# Minibinder design against guanosine-3',5'-bis(diphosphate) 3'-pyrophosphohydrolase

The target is guanosine-3',5'-bis(diphosphate) 3'-pyrophosphohydrolase from Alphaproteobacteria.

Target sequence: MPEPVFTALKPGPPRLEETAALAGHLHAGQVDKAGQPYIGHLVRVSRHLLRLFPDATPDERHAAWLHDAVEDTATTPEDLRALGYSETVIAIVRAVTKTDAAISYAERIDLMAREAPLGALRVKLADLSDNSDPARLATLPPERAASLGARYRAAIARLTEELAARG

Starting binder: MSEFEKGRSEMSKVYWLMLEKGAFKLSSKVIPLLFRYLATGSEEDIKEFRKIAKEFFKELEKKQ

Backbone model:
């Protein structure tokens, strides 16, 4: 029986610190591509979100901590709703969650740019900022690092262009 | 604020600070204590959390 801490509590959105703790719980034991605790990625994404968007909303900040919860854990959007997260947080998480659709990474980024809410573009840019960190890419074989780096730069350019166009 | 709500706030804020400082070994150690306390209000779990937090704050003071 998974009993996410927030289902035993009163209704209402979790505090941001509680969302960070939930993410630490959901991703417990997971490691990133470099073999480091996955929670470190989420910490850095949260920092990138505020660096890139000092006006990031509470919903966007929550979504950044949860952005891989549906993709990489047993958590469902319905679980997030039961935990008290807003439909805005849930929509952002859904928009950044990879589907089973047989489309390329570049096509997925373009679809996100065209159809996703503003907060999803912001969260994805924060995610890409950590993924494209030279120190993280340096943990991979050089050709792999170059290929992923180019992929991430193209994604950043596409999403940045869309944000500028929207606003 | 109830004693439970005070404990919840305390543990969550300390956990947040552990993450901010990159203390991932300690943050991983306290997660089960935090979640059991949130589910049951167990005084034993917050007491153990506080012991680990003291070690964290000692290390933080040495860096300041």
């Amino acid at each position: 029986m998974p009993e996410p801490v927030f289902t035993a509590l009163k209704p209402g959105p979790p505090r941001l610190e509680e969302t960070a703790a939930l993410a630490g719980h959901l991703h417990a034991g997971q490691v990133d591509k470099a073999g480091q605790p996955y929670i470190g990625h989420l910490v850095r994404v949260s920092r990138h979100l505020l660096r890139l968007f000092p006006d990031a909303t509470p919903d966007e900040r929550h979504a950044a901590w949860l952005h891989d919860a549906v993709e990489d854990t047993a958590t469902t959007p319905e679980d997030l709703r039961a935990l008290g997260y807003s439909e805005t947080v849930i929509a952002i998480v859904r928009a950044v969650t990879k589907t089973d659709a047989a489309i390329s990474y570049a096509e997925r980024i373009d679809l996100m740019a065209r159809e996703a809410p503003l907060g999803a573009l912001r969260v994805k840019l924060a995610d890409l900022s950590d993924n494209s960190d030279p120190a993280r890419l340096a943990t991979l074989p050089p050709e792999r690092a170059a290929s992923l780096g180019a992929r991430y730069r193209a994604a950043i350019a596409r999403l940045t262009e869309e944000l500028a166009a929207r606003g | 604020m109830s004693e439970f709500e005070k404990g919840r706030s305390e543990m969550s804020k300390v956990y947040w600070l552990m993450l901010e400082k990159g203390a991932f070994k300690l943050s991983s150690k306290v997660i089960p204590l935090l979640f059991r306390y949130l589910a049951t209000g167990s005084e034993e779990d917050i007491k153990e959390f506080r012991k680990i937090a003291k070690e964290f704050f000692k290390e933080l003071e040495k860096k300041q």

All structures and outcomes below are computed predictions, and none has been tested experimentally.

## 1. E43L

Binder E43, in helix 3, has no steady contact with the target. With leucine there, the candidate ranks lower than the starting design and has no reliable docked pose. The contacts do not explain why.

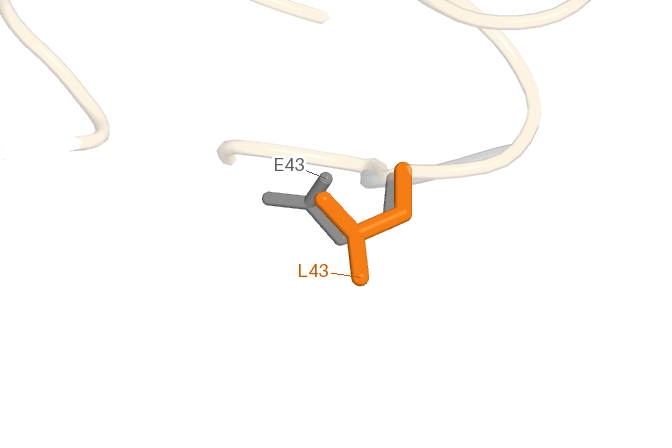
Binder E43L, with the old side chain in gray and the new one in orange; target residues, blue in these close-ups, are too distant to appear. The close-ups each come from a single predicted structure, whose polar contacts are dashed; the description keeps to bonds found in a majority of the models.

## 2. L34A and L38I

Both positions are in binder helix 2, where L34 rests on target A21 and L38 grazes target V5 and L9. Computed binding goes down, and the pose becomes uncertain. Alanine's shorter reach or isoleucine's branching could disturb the packing, but the two effects cannot be separated.

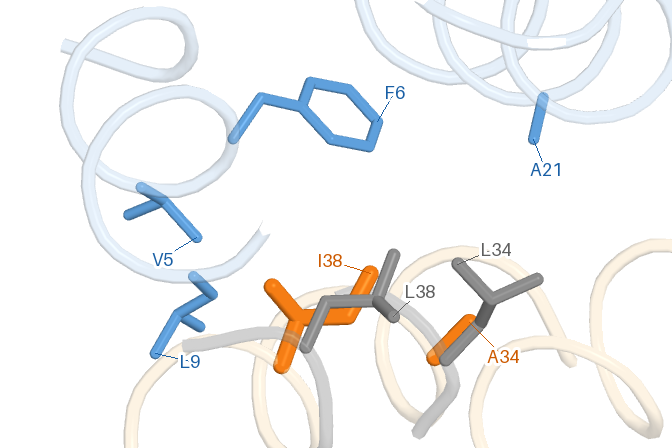
Binder L34A and L38I with target V5, F6, L9 and A21.

## 3. Y15W

Y15, in binder helix 1, lies against target A20 and A21. The tryptophan candidate ranks far lower, with no dependable placement on the target. These alanines offer a shallow helical surface, which may accommodate a single ring better than the bulkier indole.

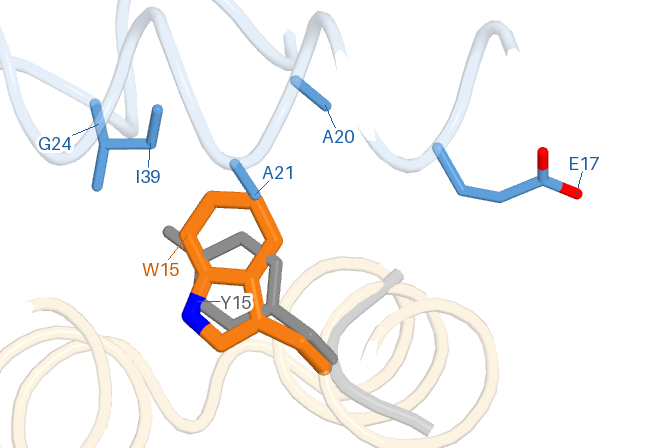
Binder Y15W with target E17, A20, A21, G24 and I39.

## 4. F24Y

F24, in binder helix 2, covers target I39, G40 and V43. Tyrosine is disfavored by the calculation, which no longer settles on a pose. The patch is nonpolar, so an added hydroxyl may give up water without finding a hydrogen-bond partner.

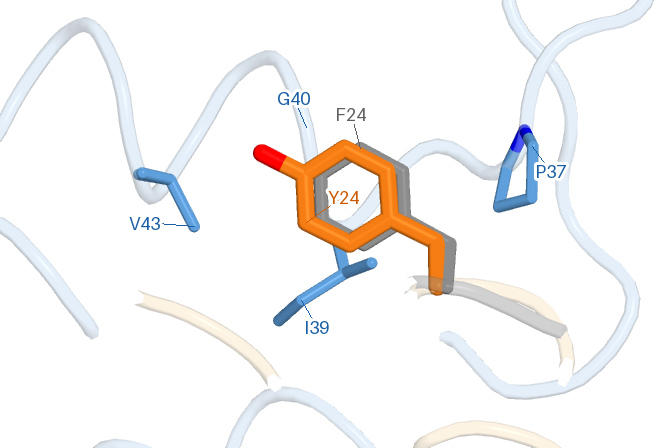
Binder F24Y with target P37, I39, G40 and V43.

## 5. I31V

I31, in binder helix 2, touches target A21, G24 and H25. The modelled interface improves with valine, and this candidate becomes the best design so far.

V31 keeps target A21 and H25 but lets go of G24. In binder helix 1, E5 gains a salt bridge to target R15, R8 packs against the same arginine, and Y15 hydrogen-bonds to the backbone of target A20. Removing a methyl group may let the binder seat more comfortably.

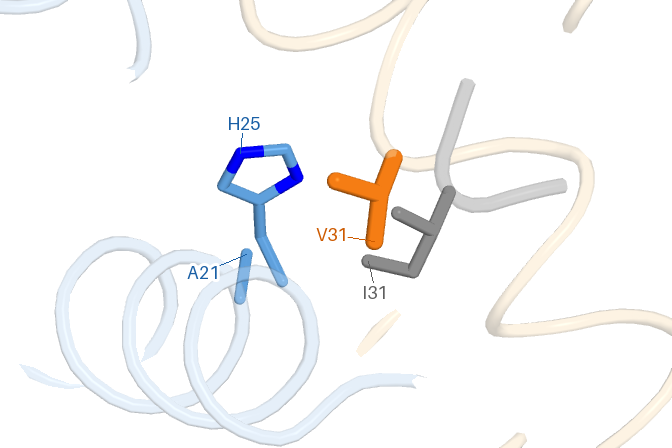
Binder I31V with target A21 and H25.

## 6. S9D

S9, in binder helix 1, only brushes target R15. The aspartate candidate is predicted to bind much more weakly. D9 forms a salt bridge with target R15, but the bridge from binder E5 disappears. The new pair seems to replace an existing one, although that alone hardly explains so large a drop.

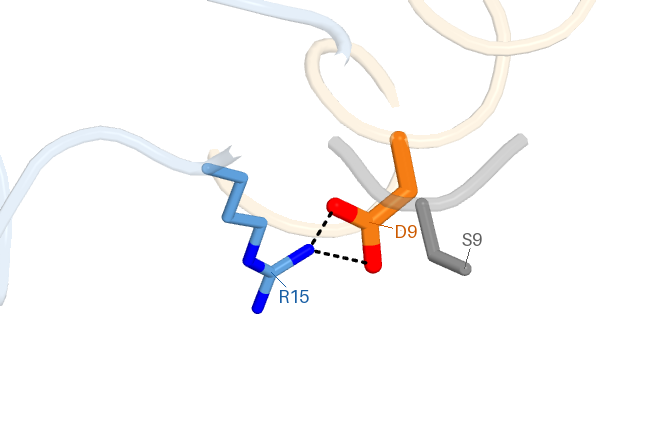
Binder S9D with target R15.

## 7. F35Y

F35, in binder helix 2, sits among target V5, F6, A21, L22 and H25. This candidate ranks lower. Y35 hydrogen-bonds to the backbone of target L22 and loses F6, while binder F24 gains contact with target V43. The new bond probably does not repay the cost of placing a hydroxyl in a largely nonpolar site.

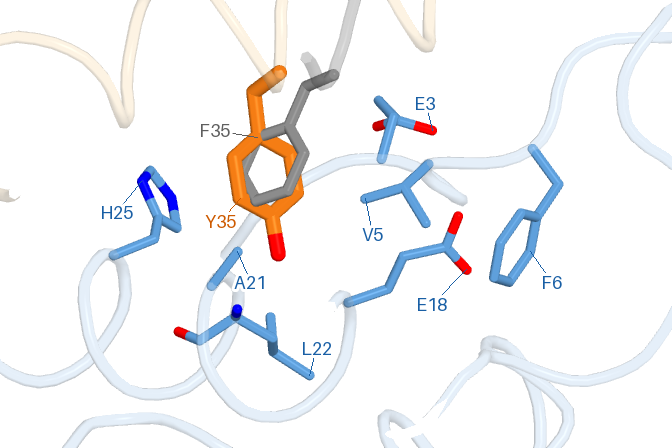
Binder F35Y with target V5, F6, A21, L22 and H25.

## 8. L34E

In the best design so far, binder L34 makes only glancing contact with target A21. Computed binding goes down sharply with glutamate, and no reliable pose emerges. Alanine cannot compensate a nearby charge, and the leucine may also support the binder's own helix packing.

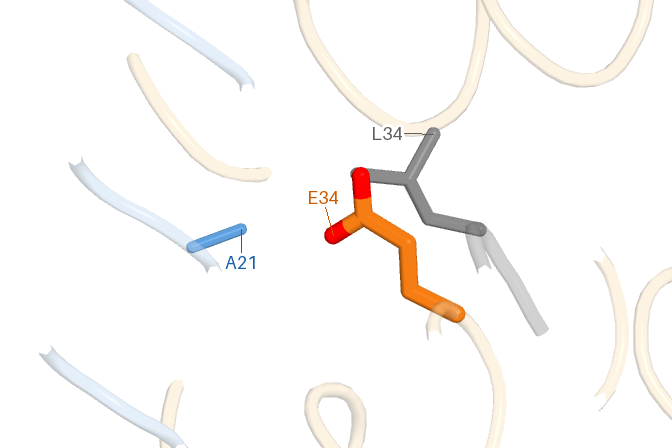
Binder L34E with target A21.

## 9. E20M

E20, in binder helix 1, forms a salt bridge with target R47 and hydrogen-bonds to it through the backbone. Methionine is favored by the calculation and is carried forward alongside V31.

M20 keeps the backbone bond and packs against target V43 and W65, and binder F24 also reaches V43. Besides the R47 salt bridge, the binder loses the contacts of E5 and R8 with target R15 and the hydrogen bond from Y15 to target A20. Covering a hydrophobic patch with a flexible nonpolar chain appears to be worth more than these interactions.

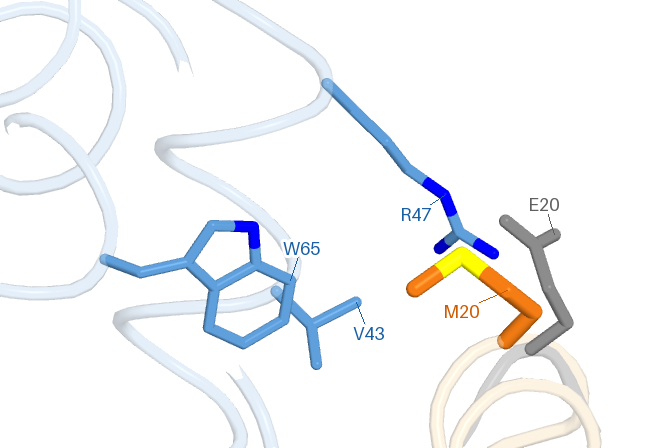
Binder E20M with target V43, R47 and W65.

## 10. S9T and W16V

In binder helix 1, S9 skims target R15, while W16 spans target L16, E17, A20 and W65. The modelled interface deteriorates markedly.

T9 hydrogen-bonds to target R15, and binder E5 and R8 regain that arginine. V16, however, reaches only target E17. Binder M20, F24 and L38 also lose target W65, V43 and V5, respectively. Removing the large ring is a plausible cause, though neither substitution is tested alone.

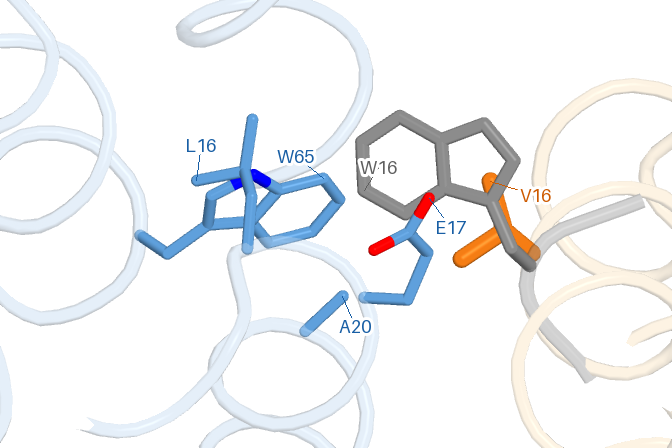
Binder W16V with target L16, E17, A20 and W65.

## 11. G7N and W16Y

G7, in binder helix 1, has no lasting target contact, and binder W16 lies across target L16, E17, A20 and W65. This candidate is predicted to bind much more tightly and becomes the best design so far.

Y16 retains target E17, A20 and W65 while releasing L16, and binder S12 gains target E18. N7 stays clear of the target. Tyrosine may provide aromatic coverage with an easier fit, and replacing flexible glycine may steady the helix. The credit belongs to the pair.

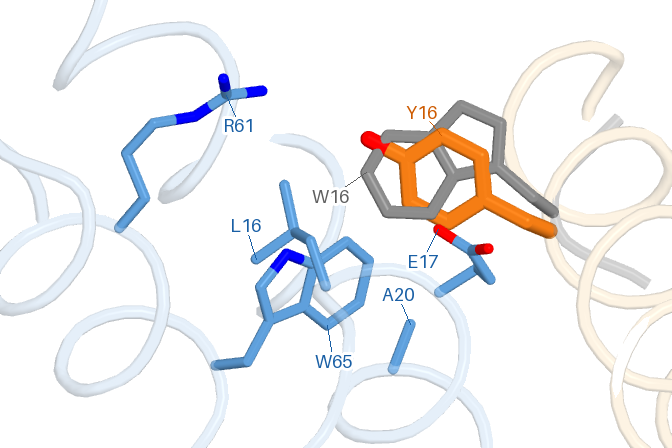
Binder W16Y with target L16, E17, A20, R61 and W65.

## 12. F35Y and L38E

Binder F35 contacts target A21, L22 and H25. Binder L38 packs on target F6 and shares a backbone-to-backbone hydrogen bond with target V5. The candidate ranks far lower and cannot be docked with confidence. F35Y was already disfavored alone in an earlier design, and a carboxylate beside target F6 probably adds a further penalty.

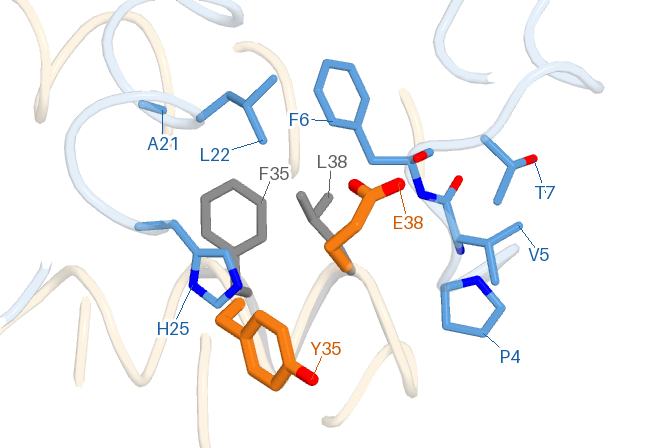
Binder F35Y and L38E laid onto the earlier design's pose, with target V5, F6, A21, L22 and H25.

## 13. F4H

F4, near the start of binder helix 1, rests on target P4. With histidine, computed binding goes down steeply. H4 holds no steady contact, the pose shifts, and binder F35 loses target L22. The more polar ring may be a poor anchor against this nonpolar stretch of the target.

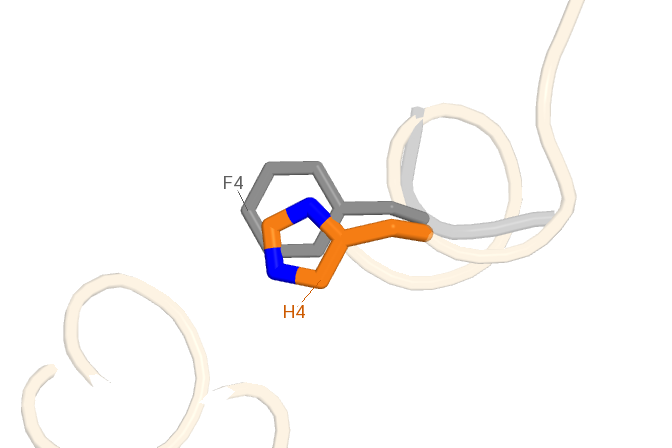
Binder F4H, with the old binder laid onto the new pose and no target residue near enough to draw.

## 14. E43L

This substitution returns on a binder that now carries N7, Y16, M20 and V31, with E43 still away from the target. The ranking is essentially unchanged, and the substitution is not kept. L43 makes no contact either, and binder L38 loses target F6. The earlier penalty evidently depends on the surrounding design.

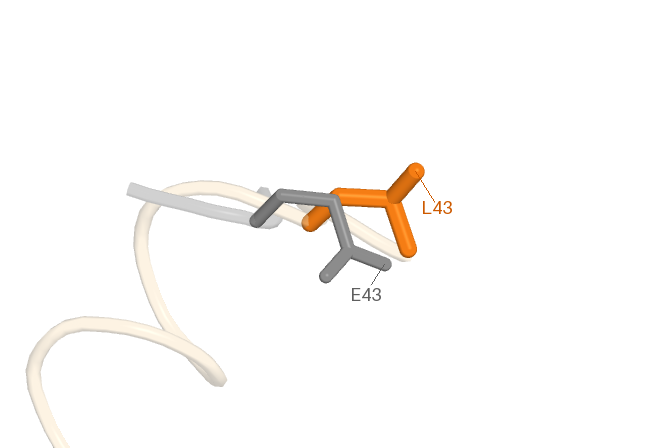
Binder E43L, with no target residue close enough to show.

## 15. S12R and F35T

Binder S12, in helix 1, fits against target E17 and E18, and binder F35 against target A21, L22 and H25. The calculation strongly disfavors the pair.

The binder adopts a different pose, in which R12 forms a salt bridge with target D79 and hydrogen-bonds to the backbone of target A74. T35 has no steady contact. Crowding at position 12, loss of the aromatic anchor, or both could displace the binder, despite arginine's apparent match to the target's glutamates.

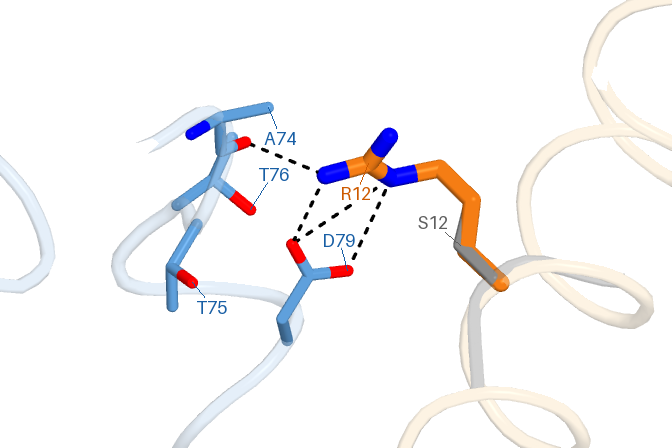
Binder S12R, with the old binder laid onto the new pose, beside target A74, T75, T76 and D79.

## 16. S28A

S28, in binder helix 2, does not steadily touch the target. The alanine candidate ranks about level with the best design so far, which stays in place. A28 is also out of contact, though binder F35 picks up target F6. A small change off the interface seems to matter little here.

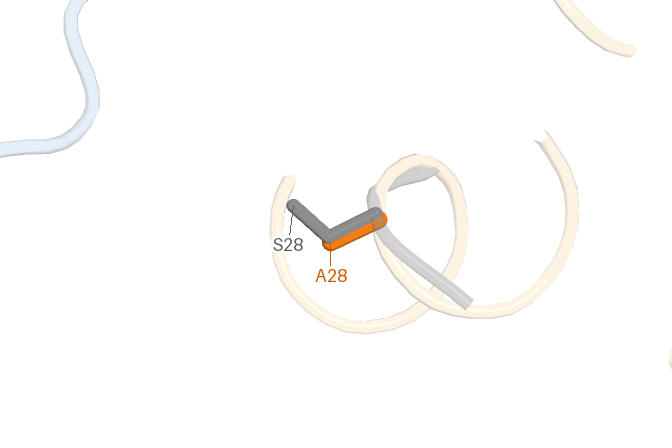
Binder S28A, with no target residue within drawing distance.

## 17. F4L

Binder F4 leans on target P4. Computed binding holds steady with leucine, and the substitution is not adopted. L4 packs on target L9 instead, while binder R8 gains packing with target E18 and binder F35 with target F6. Read alongside F4H, this suggests that hydrophobic character matters more here than an aromatic ring.

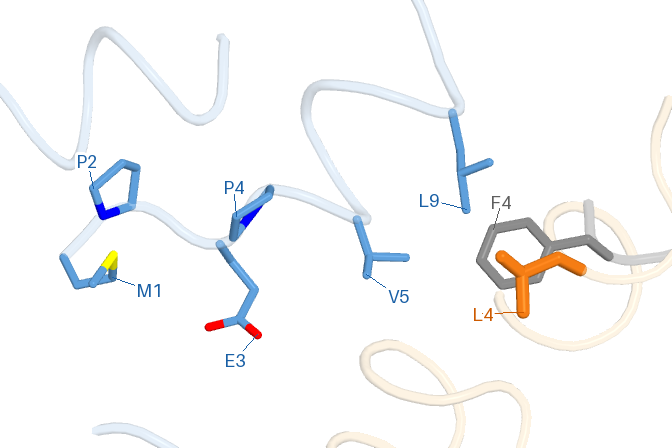
Binder F4L with target residues M1 through V5 and L9.

## 18. G41M

G41, in the binder loop between helices 2 and 3, lightly touches target P4. The methionine candidate ranks far lower and lacks a trustworthy pose. The turn may need a backbone conformation that glycine adopts easily, or the long side chain may crowd the target's N-terminal segment.

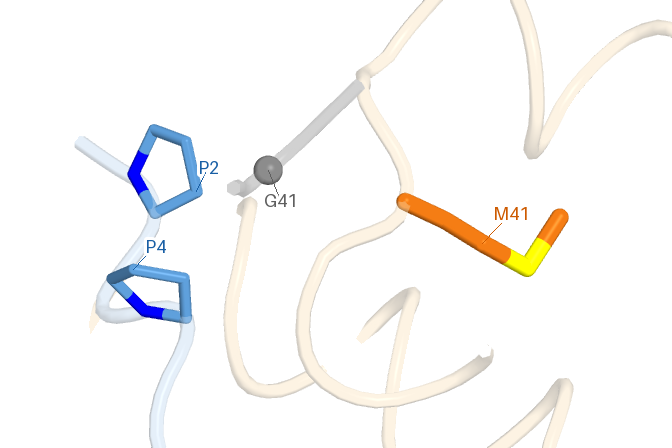
Binder G41M laid onto the earlier design's pose, with target P2 and P4.

## The best design and what the target favors

The best design overall is candidate 11, which carries G7N, W16Y, E20M and I31V. It ranks far higher than the starting binder, and its interface is predicted with confidence.

Final binder: MSEFEKNRSEMSKVYYLMLMKGAFKLSSKVVPLLFRYLATGSEEDIKEFRKIAKEFFKELEKKQ

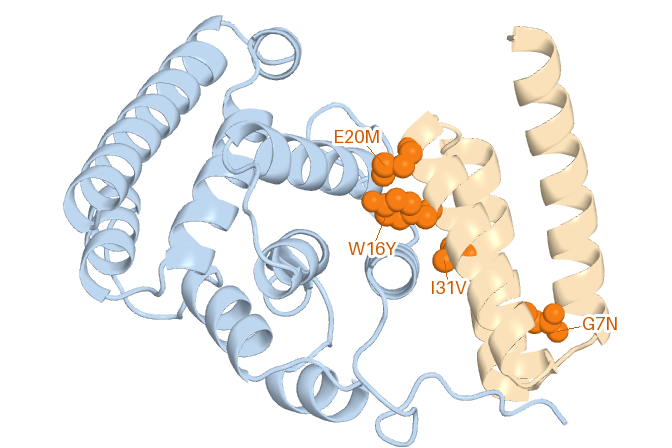
The whole final complex, with the target in pale blue, the binder in pale orange and the side chains that differ from the start as orange spheres.

The predictions favor a mostly nonpolar face built from binder helices 1 and 2. Binder L19, M20 and F24 cover the target patch formed by I39, G40, V43 and W65, where methionine at position 20 outranks a salt-bridging glutamate and phenylalanine at 24 outranks tyrosine. Binder Y15 and Y16 lie along target E17, A20 and A21, with Y16 also reaching W65. Single aromatic rings appear to suit both positions, although Y16 is favored only in combination with N7.

In binder helix 2, the calculation prefers a compact valine at 31 against target H25 and phenylalanine at 35 against target A21, L22 and H25. Binder L38 and a hydrophobic residue at 4, either phenylalanine or leucine, hold the target's N-terminal segment. Binder S12 and K13 lie against target E17, and binder R8 pairs with target E18.

The predictions argue against extra bulk at binder position 15, hydroxyls at 24 and 35, histidine at 4, acidic residues at 9 and 34, and methionine in place of loop G41. Paired substitutions also cast doubt on valine at 16, arginine at 12, threonine at 35 and glutamate at 38. Every candidate whose new side chain forms a salt bridge or hydrogen bond of its own ranks lower, so well-fitted nonpolar packing looks like the better route to predicted binding on this surface.